Reading side-chain replacements in a minibinder for a DUF596 protein

The target is a bacterial DUF596 domain-containing protein.

Target sequence: MSEFQRLFAGRLWSVMSWEQLDAFWKRIGGEGWYVYAVGESVPAAPVTPEALAAFIEKIDALLRREHHHDYCGIVYADDLETPTFVKIFDPNNLGVSCGFSDNPPLPGWILSRVPPEDLKPAAPLPEGRRRWWRALFG

Starting binder sequence: SRDLRIYLKGKKEAIRVIRQRKAAGEKVTYNDVDPIAYEVYDKLGATLQHIEEMIINALPHLVKVMRQ

This is the structural model for those sequences.
Amino acid sequence: MSEFQRLFAGRLWSVMSWEQLDAFWKRIGGEGWYVYAVGESVPAAPVTPEALAAFIEKIDALLRREHHHDYCGIVYADDLETPTFVKIFDPNNLGVSCGFSDNPPLPGWILSRVPPEDLKPAAPLPEGRRRWWRALFG
Amino acid sequence: SRDLRIYLKGKKEAIRVIRQRKAAGEKVTYNDVDPIAYEVYDKLGATLQHIEEMIINALPHLVKVMRQ
């Protein structure tokens, strides 16, 4: 089992409030972060620190706009203080089979210190989500 | 289904734990809700890949109980 697979299937902790999310994002920066949009090409290299910061700004805005609650609860990390692996769930796609089928929803995006692996989503991405991603990374 | 049964049972148990702590005089915050739910679902045998989905879907009720 690869380190990516171990982290993906491992114990993760939720960022429960929007205030906690503000603080959490400050712990993610600098070199060595992969940004993986599930359903797009698997990144071959970490992004630049500028690209990472741009992603964080855009994803934070998306989550707050689309997750219609006064709490977060859709961002999970291996360690809330010193994160190395983060699942970000798309508030518009929390499950194709809303009834707790054998196929739980995949996260929309992953931030990772380790190289990601293709999660092979079964369904095509919504066009709006693909357009959003292309505006950031081409 | 098995997963729906685990989801419903886990939500009921997580609510009970939150209420028990509040009745004991404890302040239950967001920092407590996720660990409580995780422990409950893990004990019921939810697979790790399903635990996050179950918690995310249970949160509206768990947060409501936390705030009562």

Every structure and binding outcome here is a computed prediction, with no experimental measurement behind it.

The first candidate changes leucine 48 to asparagine in the binder's third helix, where the leucine rests against target Ala9. Think of this replacement as a predicted upgrade to binding. Asn48 hydrogen-bonds to the target's Ala9 backbone and Arg11 and touches Gly10, so a polar amide probably suits this loop better than a hydrocarbon. This becomes the running best.

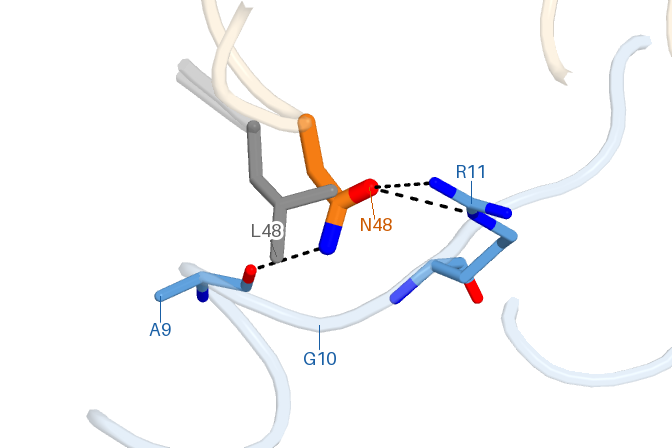
Leucine 48 to asparagine, with the old side chain gray, the new one orange, and target Ala9, Gly10 and Arg11 blue. Each close-up shows one of several predicted models, with close polar atoms joined by dashes; only those that persist from model to model count as bonds in the text.

Next, leucine 4 to phenylalanine comes with glutamine 49 to glutamate. Leu4, in the first helix, grazes target Cys98 and Gly99, while Gln49, in the third, meets target Phe8 and Pro104. With this pair, the binder is predicted to grip far worse. Phe4 reaches target Phe100, but Glu49 keeps only faint contacts. The new charge may be costly, though neither replacement is tested alone.

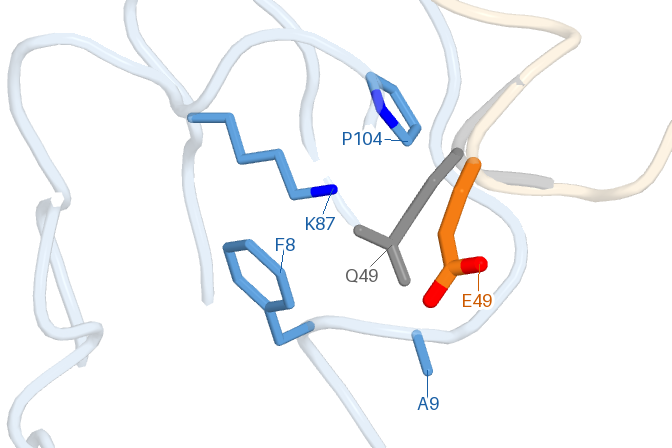
Glutamine 49 to glutamate, with target Phe8, Ala9, Lys87 and Pro104.

Leucine 4 to valine shortens that same lightly engaged side chain. It leaves a weaker binder in the prediction. Val4 only skims the target's loop, and binder Asp3 loses contact with target Phe100, suggesting that the first helix sits less snugly.

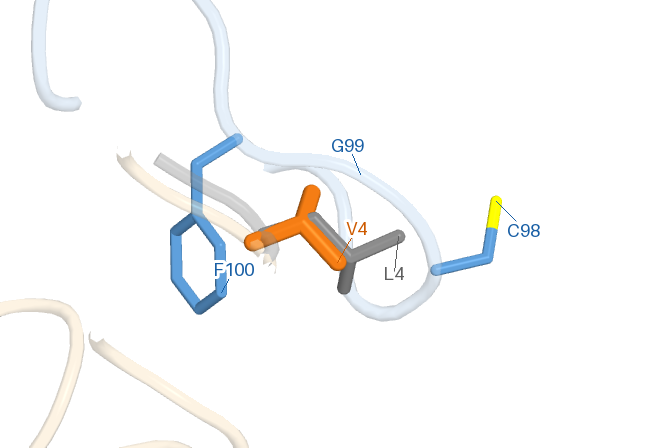
Leucine 4 to valine, beside target Cys98, Gly99 and Phe100.

Another candidate combines tyrosine 30 to serine with isoleucine 56 to valine. Tyr30, in the second helix, lies against target Met16, Ser17 and Tyr71; Ile56, in the third, meets target Tyr76, Phe89 and Leu94. Think of the pair as a large downgrade to predicted binding. Ser30 retains just a glancing contact with Met16, and Val56 loses Phe89. Lost packing is the likely cause, with each position's share unknown.

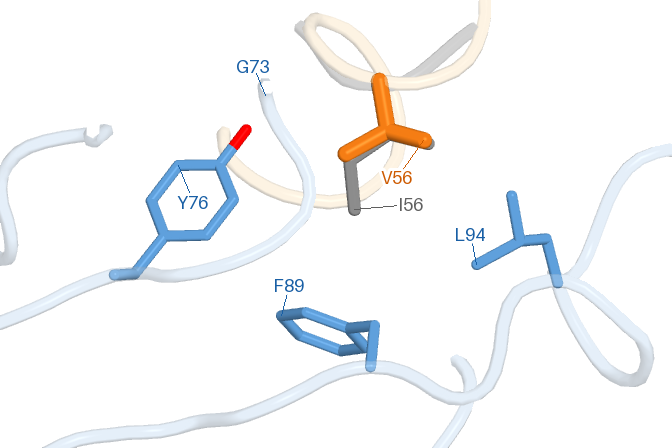
Isoleucine 56 to valine, among target Tyr76, Phe89 and Leu94.

Isoleucine 56 to methionine puts a more flexible side chain on that hydrophobic patch. With it, the modelled binder grips about as well as the running best, which keeps isoleucine. Met56 preserves the old contacts and adds target Ile74, so it apparently does the same job.

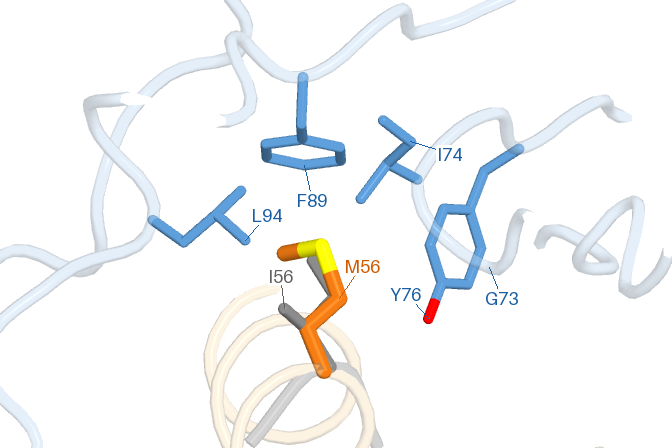
Isoleucine 56 to methionine, with target Ile74, Tyr76, Phe89 and Leu94.

Next door, isoleucine 55 to valine trims a residue that brushes target Met16 and Tyr76. This leaves a binder predicted to be weaker. Val55 no longer reaches Met16, and binder Asp34 and Tyr38 lose hydrogen bonds to the target. Ile55 may help position the second helix.

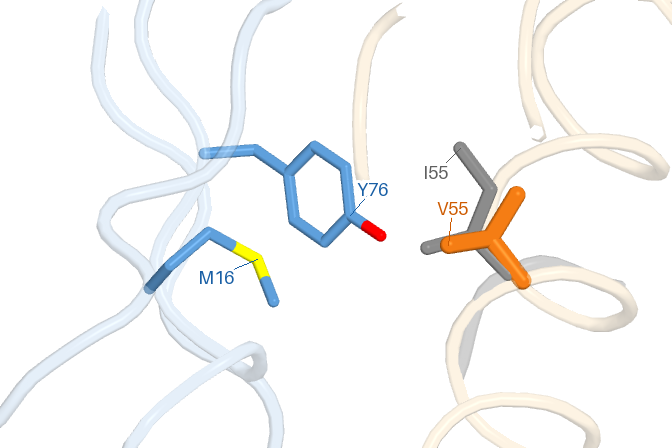
Isoleucine 55 to valine, near target Met16 and Tyr76.

Tyrosine 38 to tryptophan enlarges a second-helix ring that touches target Arg11 and Trp13 and hydrogen-bonds to the Leu12 backbone. Think of it as neutral for computed binding; it is not kept. Trp38 holds only the Arg11 contact, and new packing elsewhere may offset the losses.

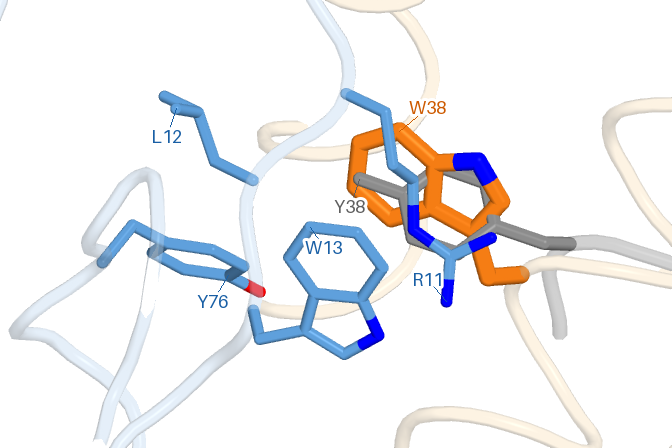
Tyrosine 38 to tryptophan, with target Arg11, Leu12 and Trp13.

In the third helix, glutamate 53 to isoleucine replaces a residue that meets target Gly99, Pro104 and Pro105 and hydrogen-bonds to Ser101. With this replacement, the binder is expected to grip better. Ile53 settles against target Phe89, Phe100 and Pro105, nonpolar rings that plausibly favor a hydrocarbon over a charge that must shed water. The running best now carries Asn48 and Ile53.

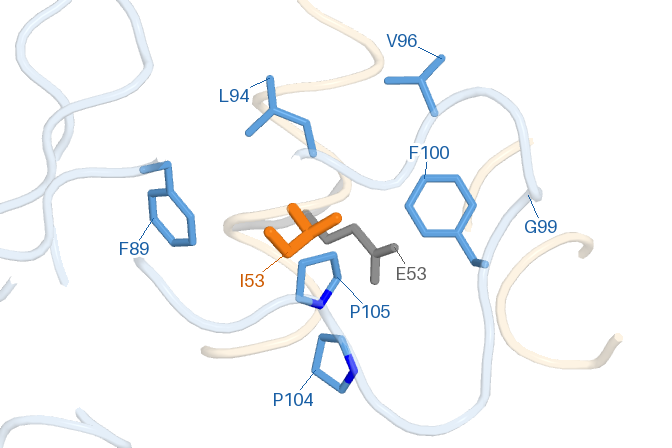
Glutamate 53 to isoleucine, among target Phe89, Gly99, Phe100, Pro104 and Pro105.

Serine 1 to methionine is paired with asparagine 48 to glutamate. Ser1, at the binder's tip, hydrogen-bonds to the target's Phe100 backbone, and Asn48 to target Arg11 and the Ala9 and Gly10 backbone. The pair leaves a weaker binder, as modelled. Met1 finds no lasting contact, while Glu48 bonds to the target's Leu12 backbone instead. Losing the original hydrogen bonds at either site could be responsible.

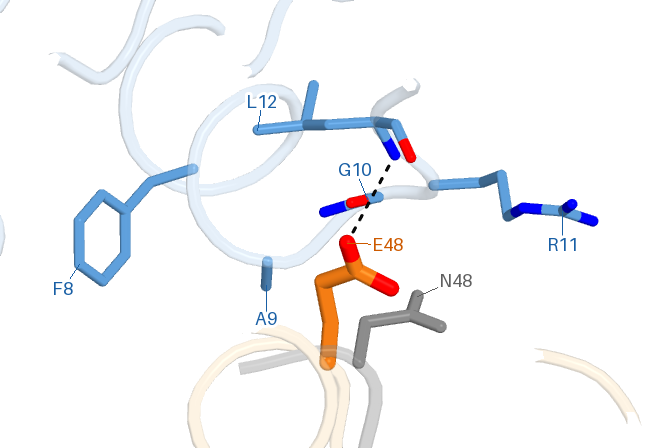
Asparagine 48 to glutamate, along target Phe8 through Leu12.

Asparagine 31 to threonine alters a second-helix residue just within reach of target Gln20. Think of this as neutral for predicted binding, with the running best unchanged. Thr31 has no stable partner on the target, suggesting that the old contact contributes little.

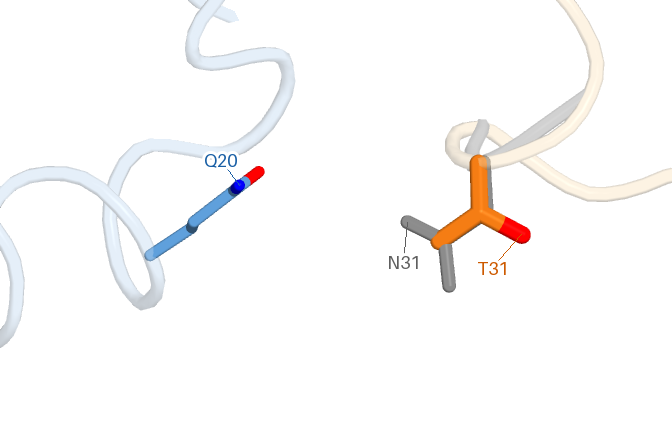
Asparagine 31 to threonine, near target Gln20.

One turn along, proline 35 to glutamate replaces a residue that skims target Trp13. With glutamate, the computed grip is about the same, and proline stays. Glu35 makes no persistent target contact, so its charge may simply remain in water.

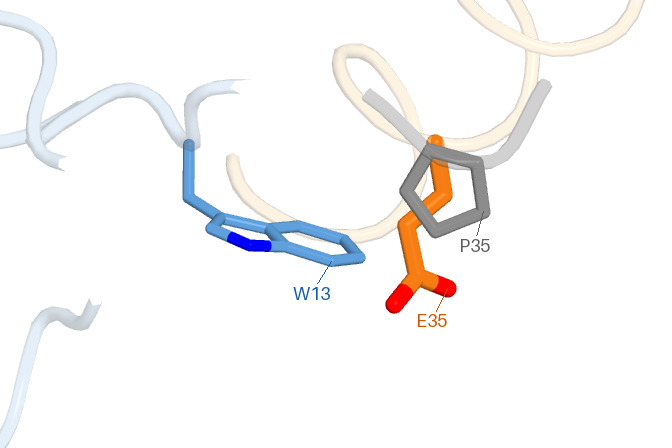
Proline 35 to glutamate, near target Trp13.

Glutamate 52 to arginine reverses a third-helix charge that rests on target Tyr76 and forms a salt bridge with target Lys87. It leaves a far weaker binder in the prediction. Arg52 touches target Tyr76 and Phe89 and hydrogen-bonds to the Leu12 backbone, but the salt bridge is gone. Those contacts probably cannot repay the loss of Lys87's negative partner.

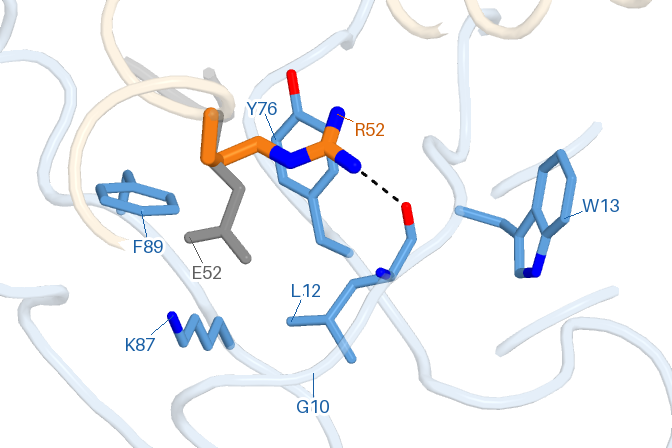
Glutamate 52 to arginine, with target Leu12, Tyr76, Lys87 and Phe89.

Glutamate 52 to phenylalanine replaces the same residue, alongside proline 60 to tyrosine farther down the helix, where the proline grazes target His69 and Tyr71. Think of these as a large downgrade to modelled binding. The binder shifts on the target, Phe52 keeps only Tyr76, and Tyr60 meets target Met16 and Tyr71. The missing salt bridge is again a plausible cause, though Tyr60 may contribute.

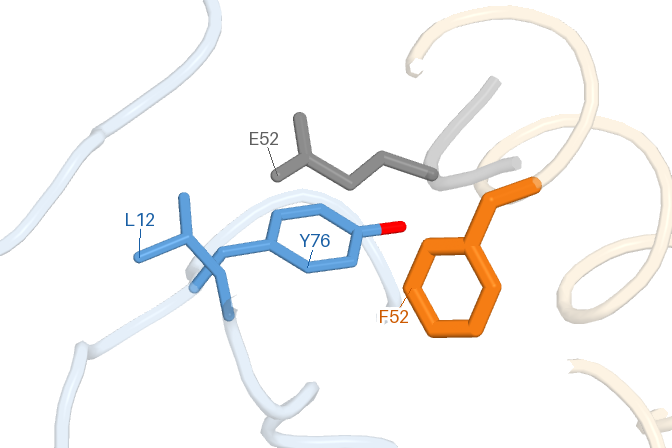
Glutamate 52 to phenylalanine, with the old binder overlaid on the new pose beside target Leu12 and Tyr76.

Valine 33 to tryptophan adds bulk where the second helix touches target Met16. With it, the binder is predicted to grip worse. Trp33 still touches Met16, and the contacts do not explain the decline.

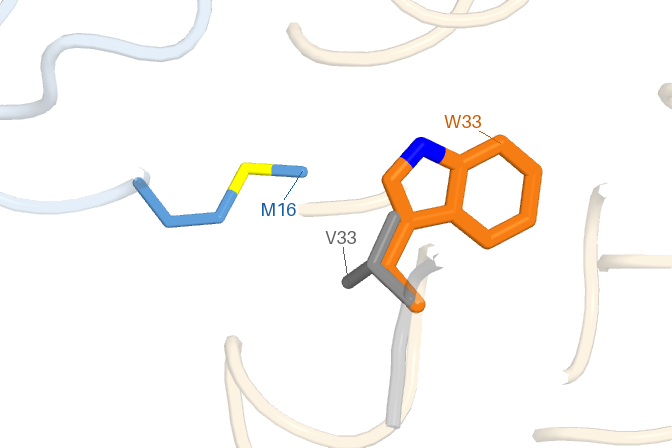
Valine 33 to tryptophan, against target Met16.

Near the end of the third helix, arginine 67 to lysine changes the salt-bridge partner of target Asp70. This leaves an about equally good binder in the prediction, and arginine is retained. Lys67 forms the same bridge, so either positive side chain seems adequate.

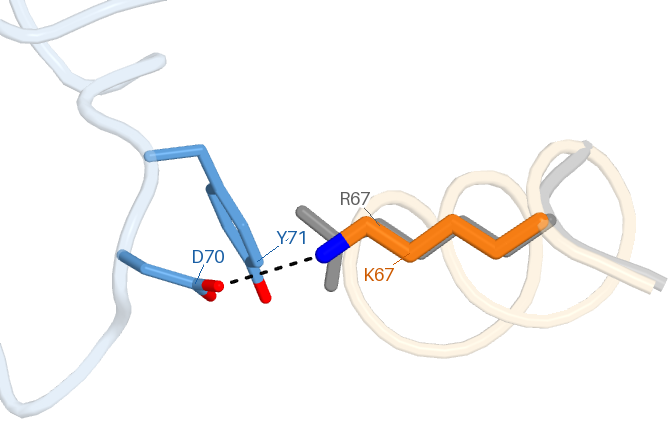
Arginine 67 to lysine, with target Asp70 and Tyr71.

Aspartate 3 to isoleucine comes with aspartate 34 to phenylalanine. Asp3, in the first helix, touches target Phe100 near the like charge of target Asp102; Asp34, in the second, meets target Trp13 and hydrogen-bonds to Ser14. Think of the pair as an expected upgrade to binding. Ile3 keeps the Phe100 contact without the charge, and Phe34 spreads across target Trp13, Ser14, Met16 and Tyr76. Less repulsion, broader packing or both may outweigh the lost hydrogen bonds. Both replacements join the running best.

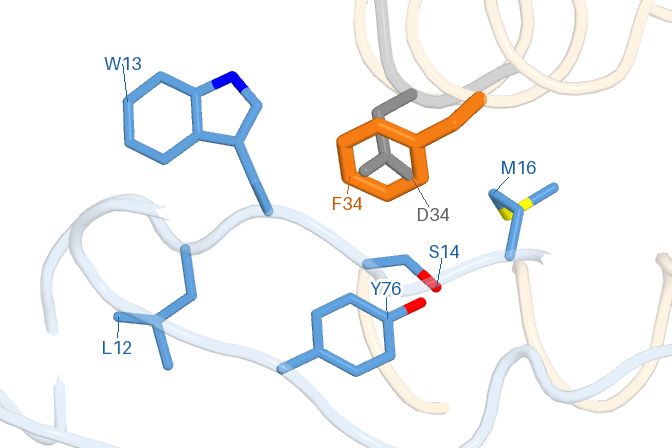
Aspartate 34 to phenylalanine, among target Trp13, Ser14, Met16 and Tyr76.

Tyrosine 30 to arginine is combined with isoleucine 56 to arginine. Here Tyr30 covers target Met16, Ser17 and Tyr71, and Ile56 meets target Ile74, Tyr76, Phe89 and Leu94. With both arginines, the modelled binder grips far worse. Arg30 keeps its neighbors, but Arg56 retains only Phe89. A charge in the hydrophobic patch is a likely problem, although its effect is not isolated.

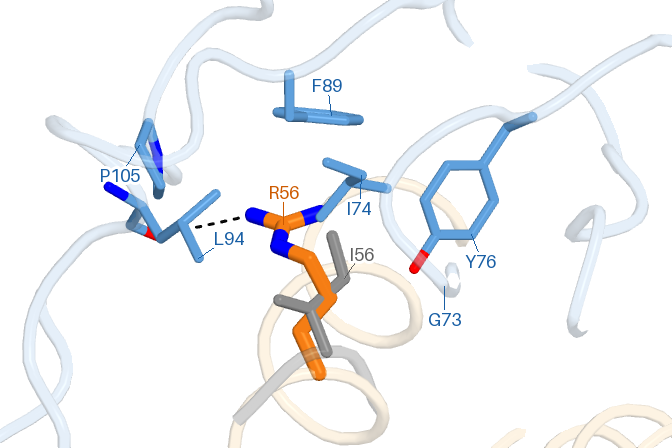
Isoleucine 56 to arginine, with target Ile74, Tyr76, Phe89 and Leu94.

Asparagine 48 to glutamine lengthens the amide bonded to the target's Ala9 and Gly10 backbone. It leaves predicted binding about equally good, and asparagine stays. Gln48 lies against target Ala9, Gly10 and Arg11 without those hydrogen bonds, so they appear dispensable in this design.

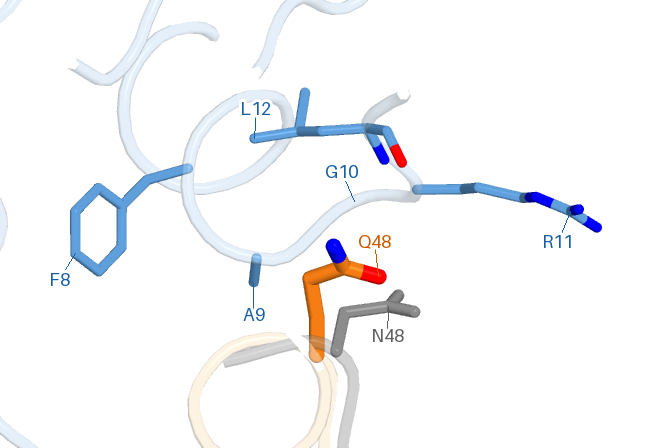
Asparagine 48 to glutamine, beside target Ala9, Gly10 and Arg11.

Leucine 4 to lysine changes a first-helix residue that now rests on target Phe100. Think of it as neutral for computed binding; it is not carried forward. Lys4 only brushes Phe100, which binder Ile3 and Tyr7 may already cover adequately.

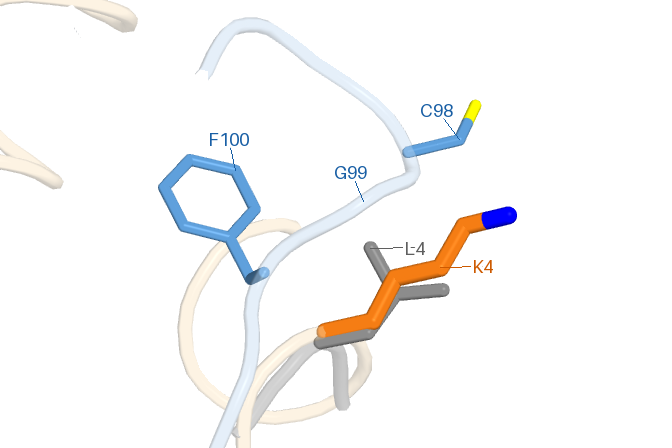
Leucine 4 to lysine, beside target Cys98, Gly99 and Phe100.

The best design overall carries Ile3, Phe34, Asn48 and Ile53. It is predicted to bind far better than the start, and its interface is modelled with confidence.

Final binder sequence: SRILRIYLKGKKEAIRVIRQRKAAGEKVTYNDVFPIAYEVYDKLGATNQHIEIMIINALPHLVKVMRQ

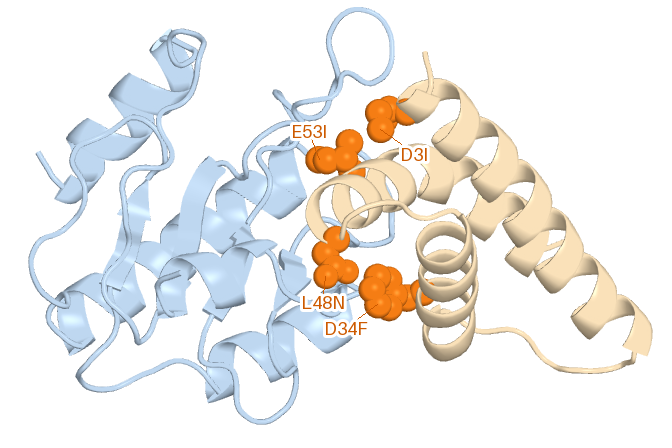
The whole final complex, with the target pale blue, the binder pale orange, and side chains that differ from the start as orange spheres.

The predictions favor a binder with a hydrophobic center: isoleucine at 53 against target Phe89, Phe100 and Pro105, and isoleucine or methionine at 56 against target Tyr76, Phe89 and Leu94. As a pair, phenylalanine at 34 near target Trp13 and Met16 and isoleucine at 3 on target Phe100 are favored over aspartates. Among polar residues, the preferences are glutamate at 52 for target Lys87 and a neutral amide at 48 for the target's Ala9 to Arg11 loop. Either arginine or lysine serves at 67, and binder positions 31, 35 and 38 tolerate the replacements tried.

The predictions argue most firmly against reversing the binder's charge at 52, and also against tryptophan at 33 and valine at 4 or 55. Shrinking positions 30 and 56 together, making both arginine, or combining Phe4 with Glu49 costs heavily in predicted binding, so binder Tyr30 and Gln49 are best kept along with the hydrophobic center.